Mutating a minibinder against a Knr4/Smi1-like protein

The target is a Knr4/Smi1-like domain-containing protein from Crossiella, possibly a single domain of it.

Target sequence: MTTWNADHIRATLTAAAAKDPAGDYTLHPVLSEAAVAGFEAQHGITLPEDYRTFLLQVGNGGAGPDYGVHPLGETEPSPGGTLEIAEIGCDHYHHLVLTGPSRGRIWLDPNSGAGSAANFHDWYLTWLAAL

Starting binder sequence: SEEEREVAEKIAEKLKEGDPLPFIILLHQNPPEEAEGVIREVFEELKAEGSREGLKRMLEALGARGKKAPPKDREFYQRLFAEFSELAAQ

Modelled complex:
């Protein structure tokens, strides 16, 4: 089970907000296990563990790369087994792969898998470290 | 360099075809200083070919990056966006 250092994340975001008042460094409240399990049951999926624990331990979206991490349920899983988790702009998104051999990866191109990050955890922390 | 020019030609071709994703990937997966050469070559290719739609798509992606890149990189992208927007208007 992935364990997040939520206190470190929140402290880093607070420091970033002080340095960049125009940015949005707010996290939404965490979800309950019941809420996450409900989403999974509704769509017949199991979320990658690191993203799932982010929602339970860190927050239900908000502060993150580009336009921020979507709250769970703002978008629906695609028929192709991906979930749009953050907007890049120009009608493009970061996609979390939910099924198949690439499950757990973050793709920029959901058709080819180009622009891949290894997982949600590394994707998020890489952004956090650059603040 | 010759490698940068070859990469830029492929990215410019995709931008002209309506696909900005290879350019977006370049911006997201490379430090600004490593990407700059390719970015400039993409602009030169699109400008030389007179591709208004390719330039528009390139500028939209660059502008979005200038808004949302990590704070340390935003000024770099904003300066390029301003420079290329002015040159594209000529």

All structures and binding effects described here come from computation, and none has been measured.

The first mutant carries R65S, and predicted binding is reduced relative to the starting design. Arg65, in the binder's fourth helix, forms a salt bridge with Asp66 in a target loop. Serine is short and uncharged and makes no lasting contact with the target. The binder's His28 now leans against Asp66, but this evidently does not replace the charge pair. The starting design remains the incumbent, the best design so far.

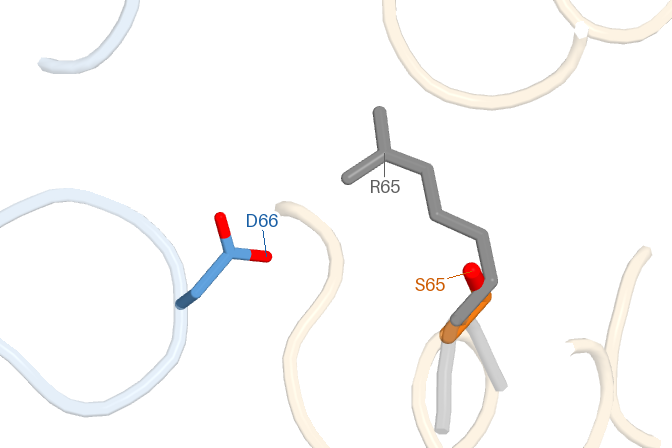
R65S beside target Asp66, with the old side chain in gray, the new one in orange and target residues in blue. Throughout, dashed lines are the polar contacts of just the one model drawn; the text goes by what most predictions agree on, which may be fewer bonds.

The next mutant combines H28W and Q29H in the second helix, and predicted binding is essentially unchanged. Like histidine, Trp28 hydrogen-bonds to target Asp66, but its larger ring lies against Asp66 and Ile88 instead of Leu108. His29 meets target Gly115, as glutamine did. Nearby, the binder's Leu21 loses target His92 and its Ile24 loses target Ile88, so gains and losses may cancel. Neither mutation is kept.

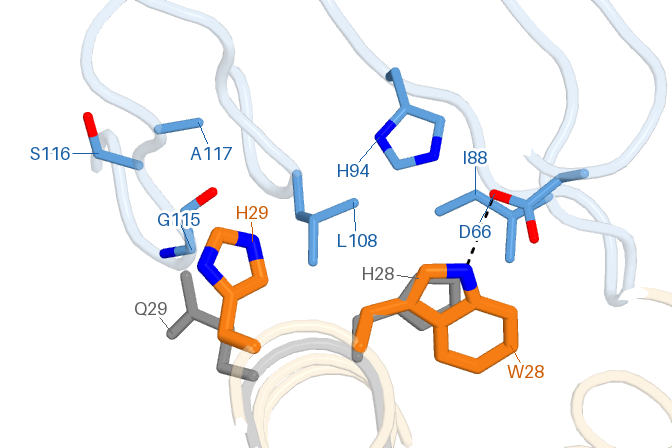
H28W and Q29H near target Asp66, Ile88, Leu108 and Gly115.

P71L is expected to enhance affinity. Pro71, in the binder's fifth helix, touches only target Leu131. Leucine keeps that contact and also reaches target Lys19 and Asp20. Unlike proline, it has a backbone NH, and its main chain now hydrogen-bonds to that of target Ala130. The binder's Lys72 also gains a backbone bond to Ala130, and its Pro70 meets target Trp127. Longer reach and better backbone pairing probably both contribute. This mutant becomes the incumbent.

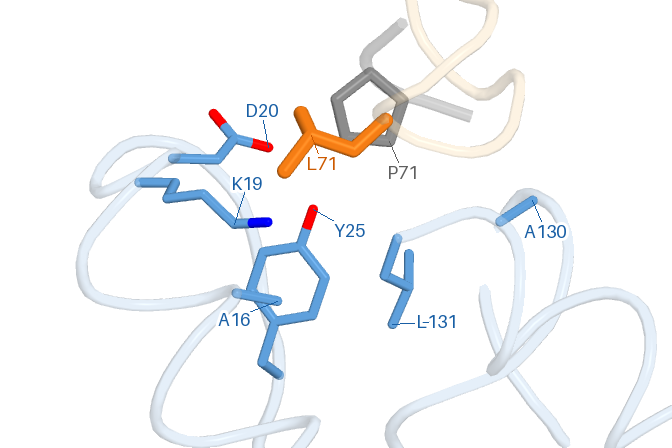
P71L among target Lys19, Asp20, Ala130 and Leu131.

With E60Q, the binder is less likely to bind, by the model. The mutation removes a negative charge from the fourth helix with little change in shape. Glutamate and glutamine both only graze target Cys90, so the contacts do not explain the result. Glu60 stays.

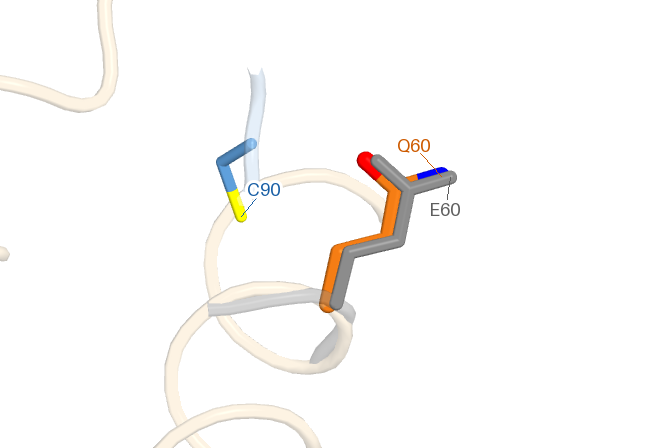
E60Q near target Cys90.

I25M is predicted to be deleterious. In the binder's second helix, Ile25 rests against target Leu108, Ala114 and Gly115. Methionine keeps Leu108 and Ala114 but loses Gly115, and the hydrogen bond from the binder's Gln29 shifts from the backbone of target Ser116 to that of Gly115. Compact, branched isoleucine may fit this surface better than a long, flexible chain. The incumbent stands.

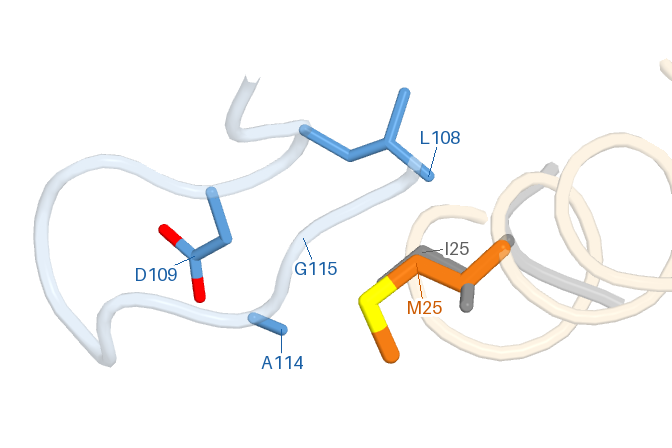
I25M with target Leu108, Asp109, Ala114 and Gly115.

Pairing I25L with L71I is computed to be unfavorable. Both mutations merely move a branch point in the side chain, yet Leu25 loses target Gly115, as methionine did, and Ile71 keeps only target Asp20, giving up Lys19, Leu131 and the backbone bond to Ala130. The binder's Pro70 also leaves target Trp127, and the Gln29 hydrogen bond shifts as before. Shape appears to matter as well as hydrophobicity, although the cost cannot be divided between the mutations. Both are discarded.

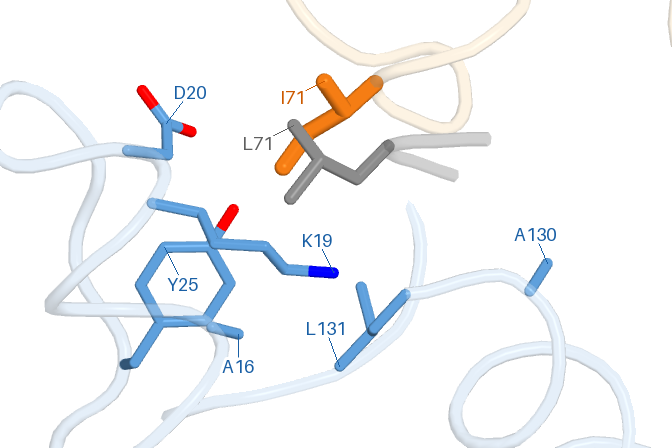
L71I near target Lys19, Asp20, Ala130 and Leu131.

R74H is expected to reduce affinity. Arg74 extends from the fifth helix to form a salt bridge with target Asp20. Histidine, shorter and mostly neutral, finds no stable partner on the target. Farther away, the binder's Leu21 loses target Leu108 and its Ile25 loses target Gly115. As at position 65, the likeliest cause is the loss of a long, positive side chain opposite an aspartate. Arg74 is retained.

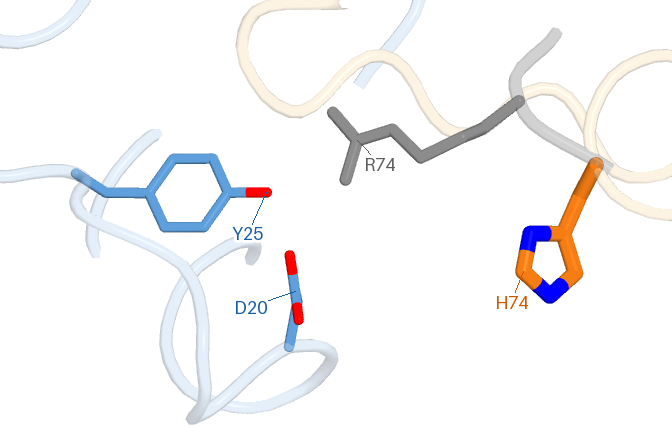
R74H beside target Asp20 and Tyr25.

Predicted binding is improved by I24L. Ile24, in the second helix, lies against target Ile88 and His92, whereas leucine lies against Cys90 and His92. Branching one carbon farther from the backbone may suit this spot, and leucine also generally favors a helix more than isoleucine does. The gain comes even though the binder's Gln29, Pro70 and Leu71 lose contacts with target Ser116, Trp127 and Leu131, respectively. The new incumbent carries I24L and P71L.

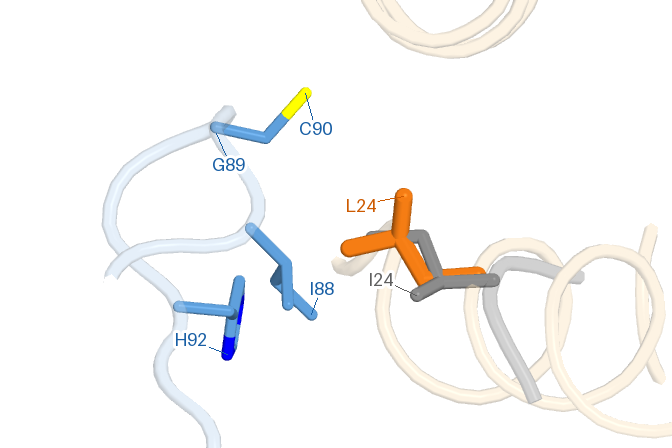
I24L with target Ile88, Gly89, Cys90 and His92.

The I25R mutant is less likely to bind, by the model. In the incumbent, Ile25 now touches only target Leu108. Arginine preserves this contact and adds a salt bridge to target Asp109, while the binder's Pro20 meets target His92. However, the binder's Leu24 loses target Cys90 and its His28 loses Leu108. An exposed charge pair may be too little compensation for disturbing the neighboring packing. Isoleucine is kept.

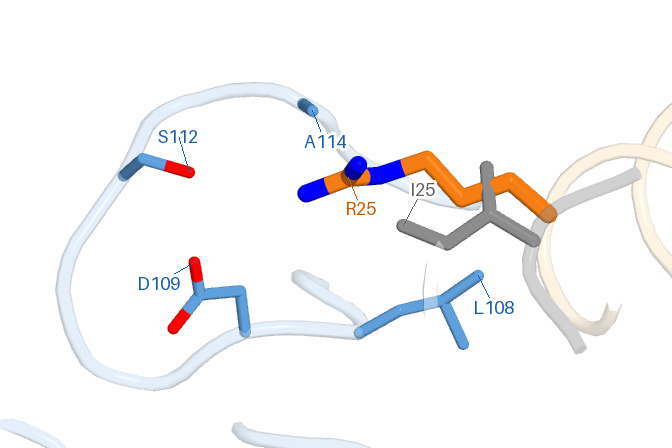
I25R near target Leu108, Asp109, Ser112 and Ala114.

K68F is computed to be unfavorable. Lys68, in the fourth helix, lies along target Asp66 and Tyr67, and phenylalanine has the same partners, so the contacts offer no clear explanation. Lysine's positive charge may suit the vicinity of the aspartate, even without a salt bridge. The mutation is dropped.

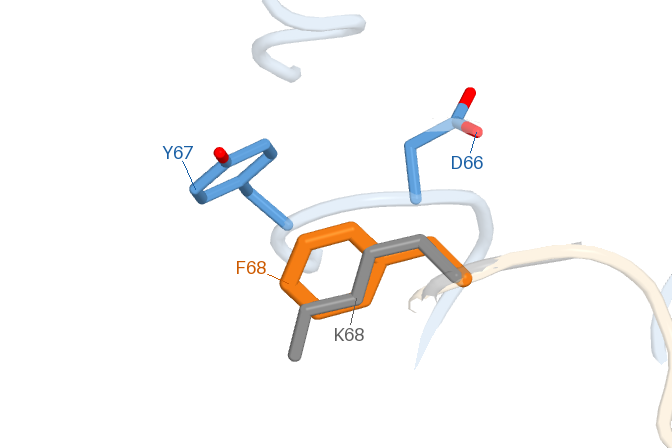
K68F against target Asp66 and Tyr67.

When L24Q and E60K are made together, predicted binding is reduced. Gln24 trades target Cys90 for Ile88, keeps His92 and hydrogen-bonds to the backbone of target Gly89. Lys60 reaches Cys90 more fully than glutamate did, and the binder's Leu71 regains target Leu131. Burying a polar amide in place of leucine could be costly, but so could replacing Glu60, given the E60Q result. The incumbent is unchanged.

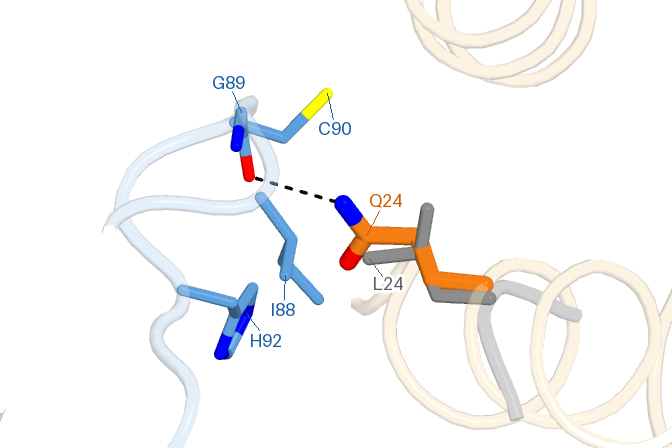
L24Q among target Ile88, Gly89, Cys90 and His92.

L21F is predicted to be strongly deleterious. Leu21, in the second helix, sits against target His92 and Asp109. Phenylalanine keeps both and adds target Leu108 and Pro110, while the binder's Pro20 gains His92 and its Leu24 loses target Cys90. The rigid ring may be too bulky for the helix to seat as before. Touching more of the target need not mean fitting it better, and Leu21 stays.

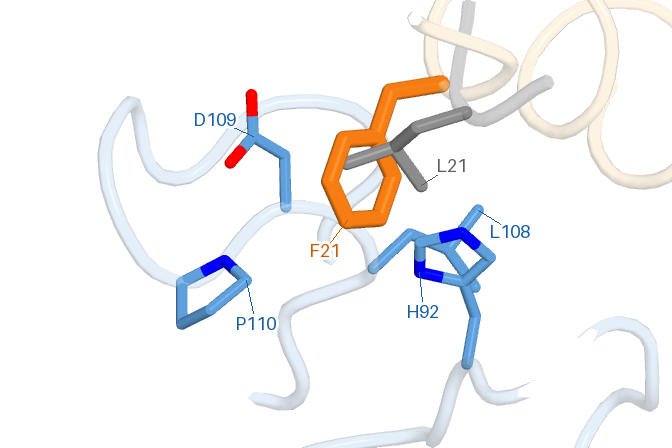
L21F with target His92, Leu108, Asp109 and Pro110.

The combination of L24W and K68L is expected to reduce affinity sharply. Trp24 touches target Ile88 but loses both Cys90 and His92, which suggests that the indole cannot fit where leucine does. Leu68 still meets target Asp66 and Tyr67 but, like phenylalanine, lacks lysine's charge. Either mutation could contribute. The binder's Pro70 regains target Trp127 and its Lys72 bonds to the backbone of target Ala129 and Ala130, without rescuing the mutant. It is set aside.

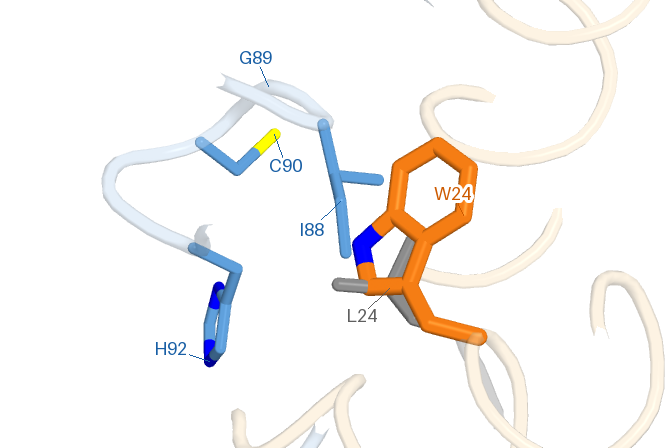
L24W near target Ile88, Gly89, Cys90 and His92.

Together, Q29L and P70L are predicted to be beneficial. In the second helix, Leu29 gives up glutamine's hydrogen bond to the backbone of target Gly115 and makes a hydrophobic contact with target Leu108. Leu70, in the loop before the fifth helix, rests on target Ala130 as proline did, while the binder's Lys72 loses its packing there. The new leucine pairing is a plausible source of the gain, but a more flexible loop may also help, and neither mutation is tested alone. Both enter the incumbent.

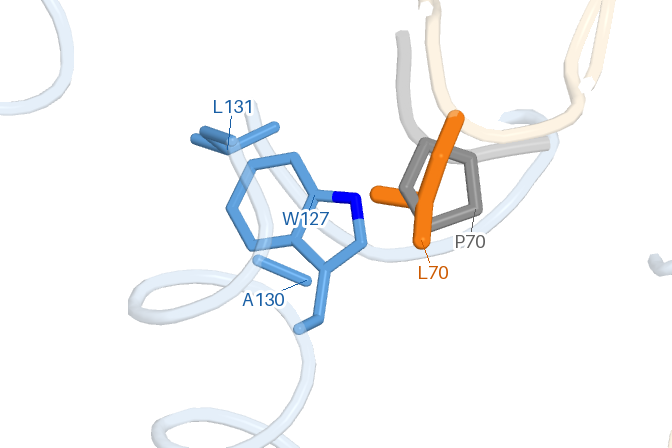
P70L beside target Trp127, Ala130 and Leu131.

E45I is predicted to be about neutral. Position 45 lies in the binder's third helix, where neither glutamate nor isoleucine engages the target, so even this marked change in chemistry has little to act on. It is not adopted.

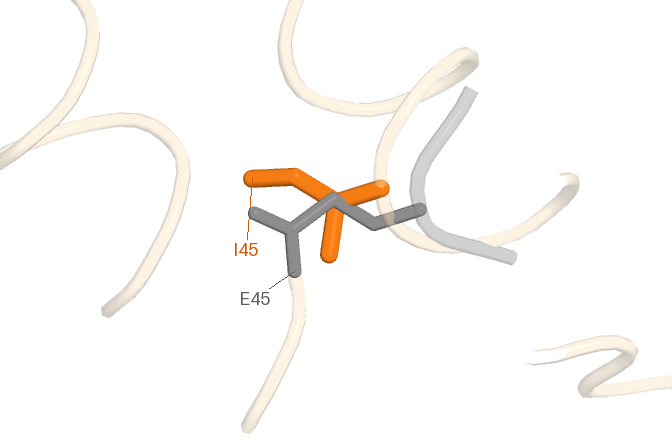
E45I, with no target residue close enough to be drawn.

A mutant with L21A and R65K is less likely to bind, by the model. Ala21 only brushes target His92 and Asp109, against which leucine sat firmly. Lys65 keeps a positive charge but scarcely reaches target Asp66, and the salt bridge is gone. Each shorter side chain seems to fall short of its partners, though their separate costs are unknown. The incumbent holds.

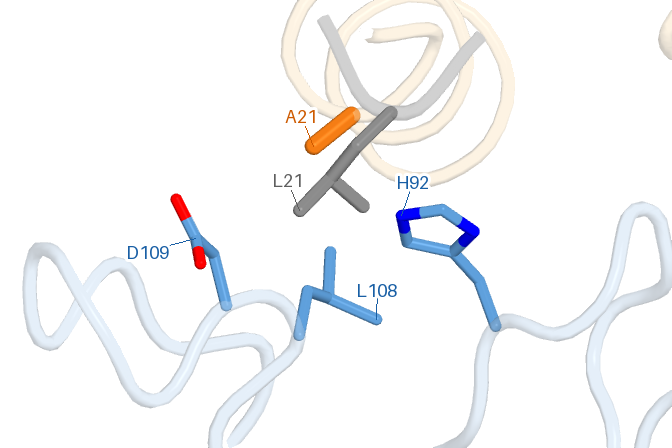
L21A near target His92, Leu108 and Asp109.

The best design overall therefore carries I24L, Q29L, P70L and P71L. Its predicted binding is much improved over the start, and its interface is modelled with confidence.

Final binder sequence: SEEEREVAEKIAEKLKEGDPLPFLILLHLNPPEEAEGVIREVFEELKAEGSREGLKRMLEALGARGKKALLKDREFYQRLFAEFSELAAQ

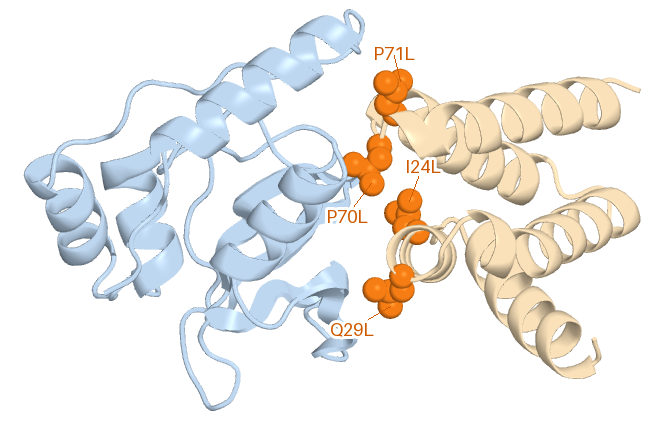
The whole final complex, with the target in pale blue, the binder in pale orange and side chains that differ from the start as orange spheres.

Against this target, the predictions favor medium-sized aliphatic side chains along the binder's second helix. Leu21 covers target His92 and Asp109, with Pro20 also meeting His92. Leu24 fits against target Ile88, Cys90 and His92, and Ile25 and Leu29 share target Leu108. The binder's His28 touches target Ile88 and hydrogen-bonds to Asp66, a bond that tryptophan can also supply. At the other patch, leucine is favored at binder position 71, against target Lys19 and Asp20. Leu70 meets target Ala130, although it and Leu29 are supported only as a pair.

The predictions also favor long, positive side chains opposite the target's loop aspartates: Arg65 for Asp66, Arg74 for Asp20, and Lys68 alongside Asp66 and Tyr67. Glu60 is preferred too, for reasons the contacts leave open. They disfavor shortening either arginine, replacing Ile25 with methionine or arginine, and putting phenylalanine at position 68 or, especially, at 21. Alanine at 21, glutamine or tryptophan at 24, leucine at 25 or 68, and isoleucine at 71 are also suspect, though each is seen only in a double mutant. Throughout, the computed preference is for side chains that fit without displacing their neighbors, and an extra hydrogen bond or salt bridge is no guarantee of a gain.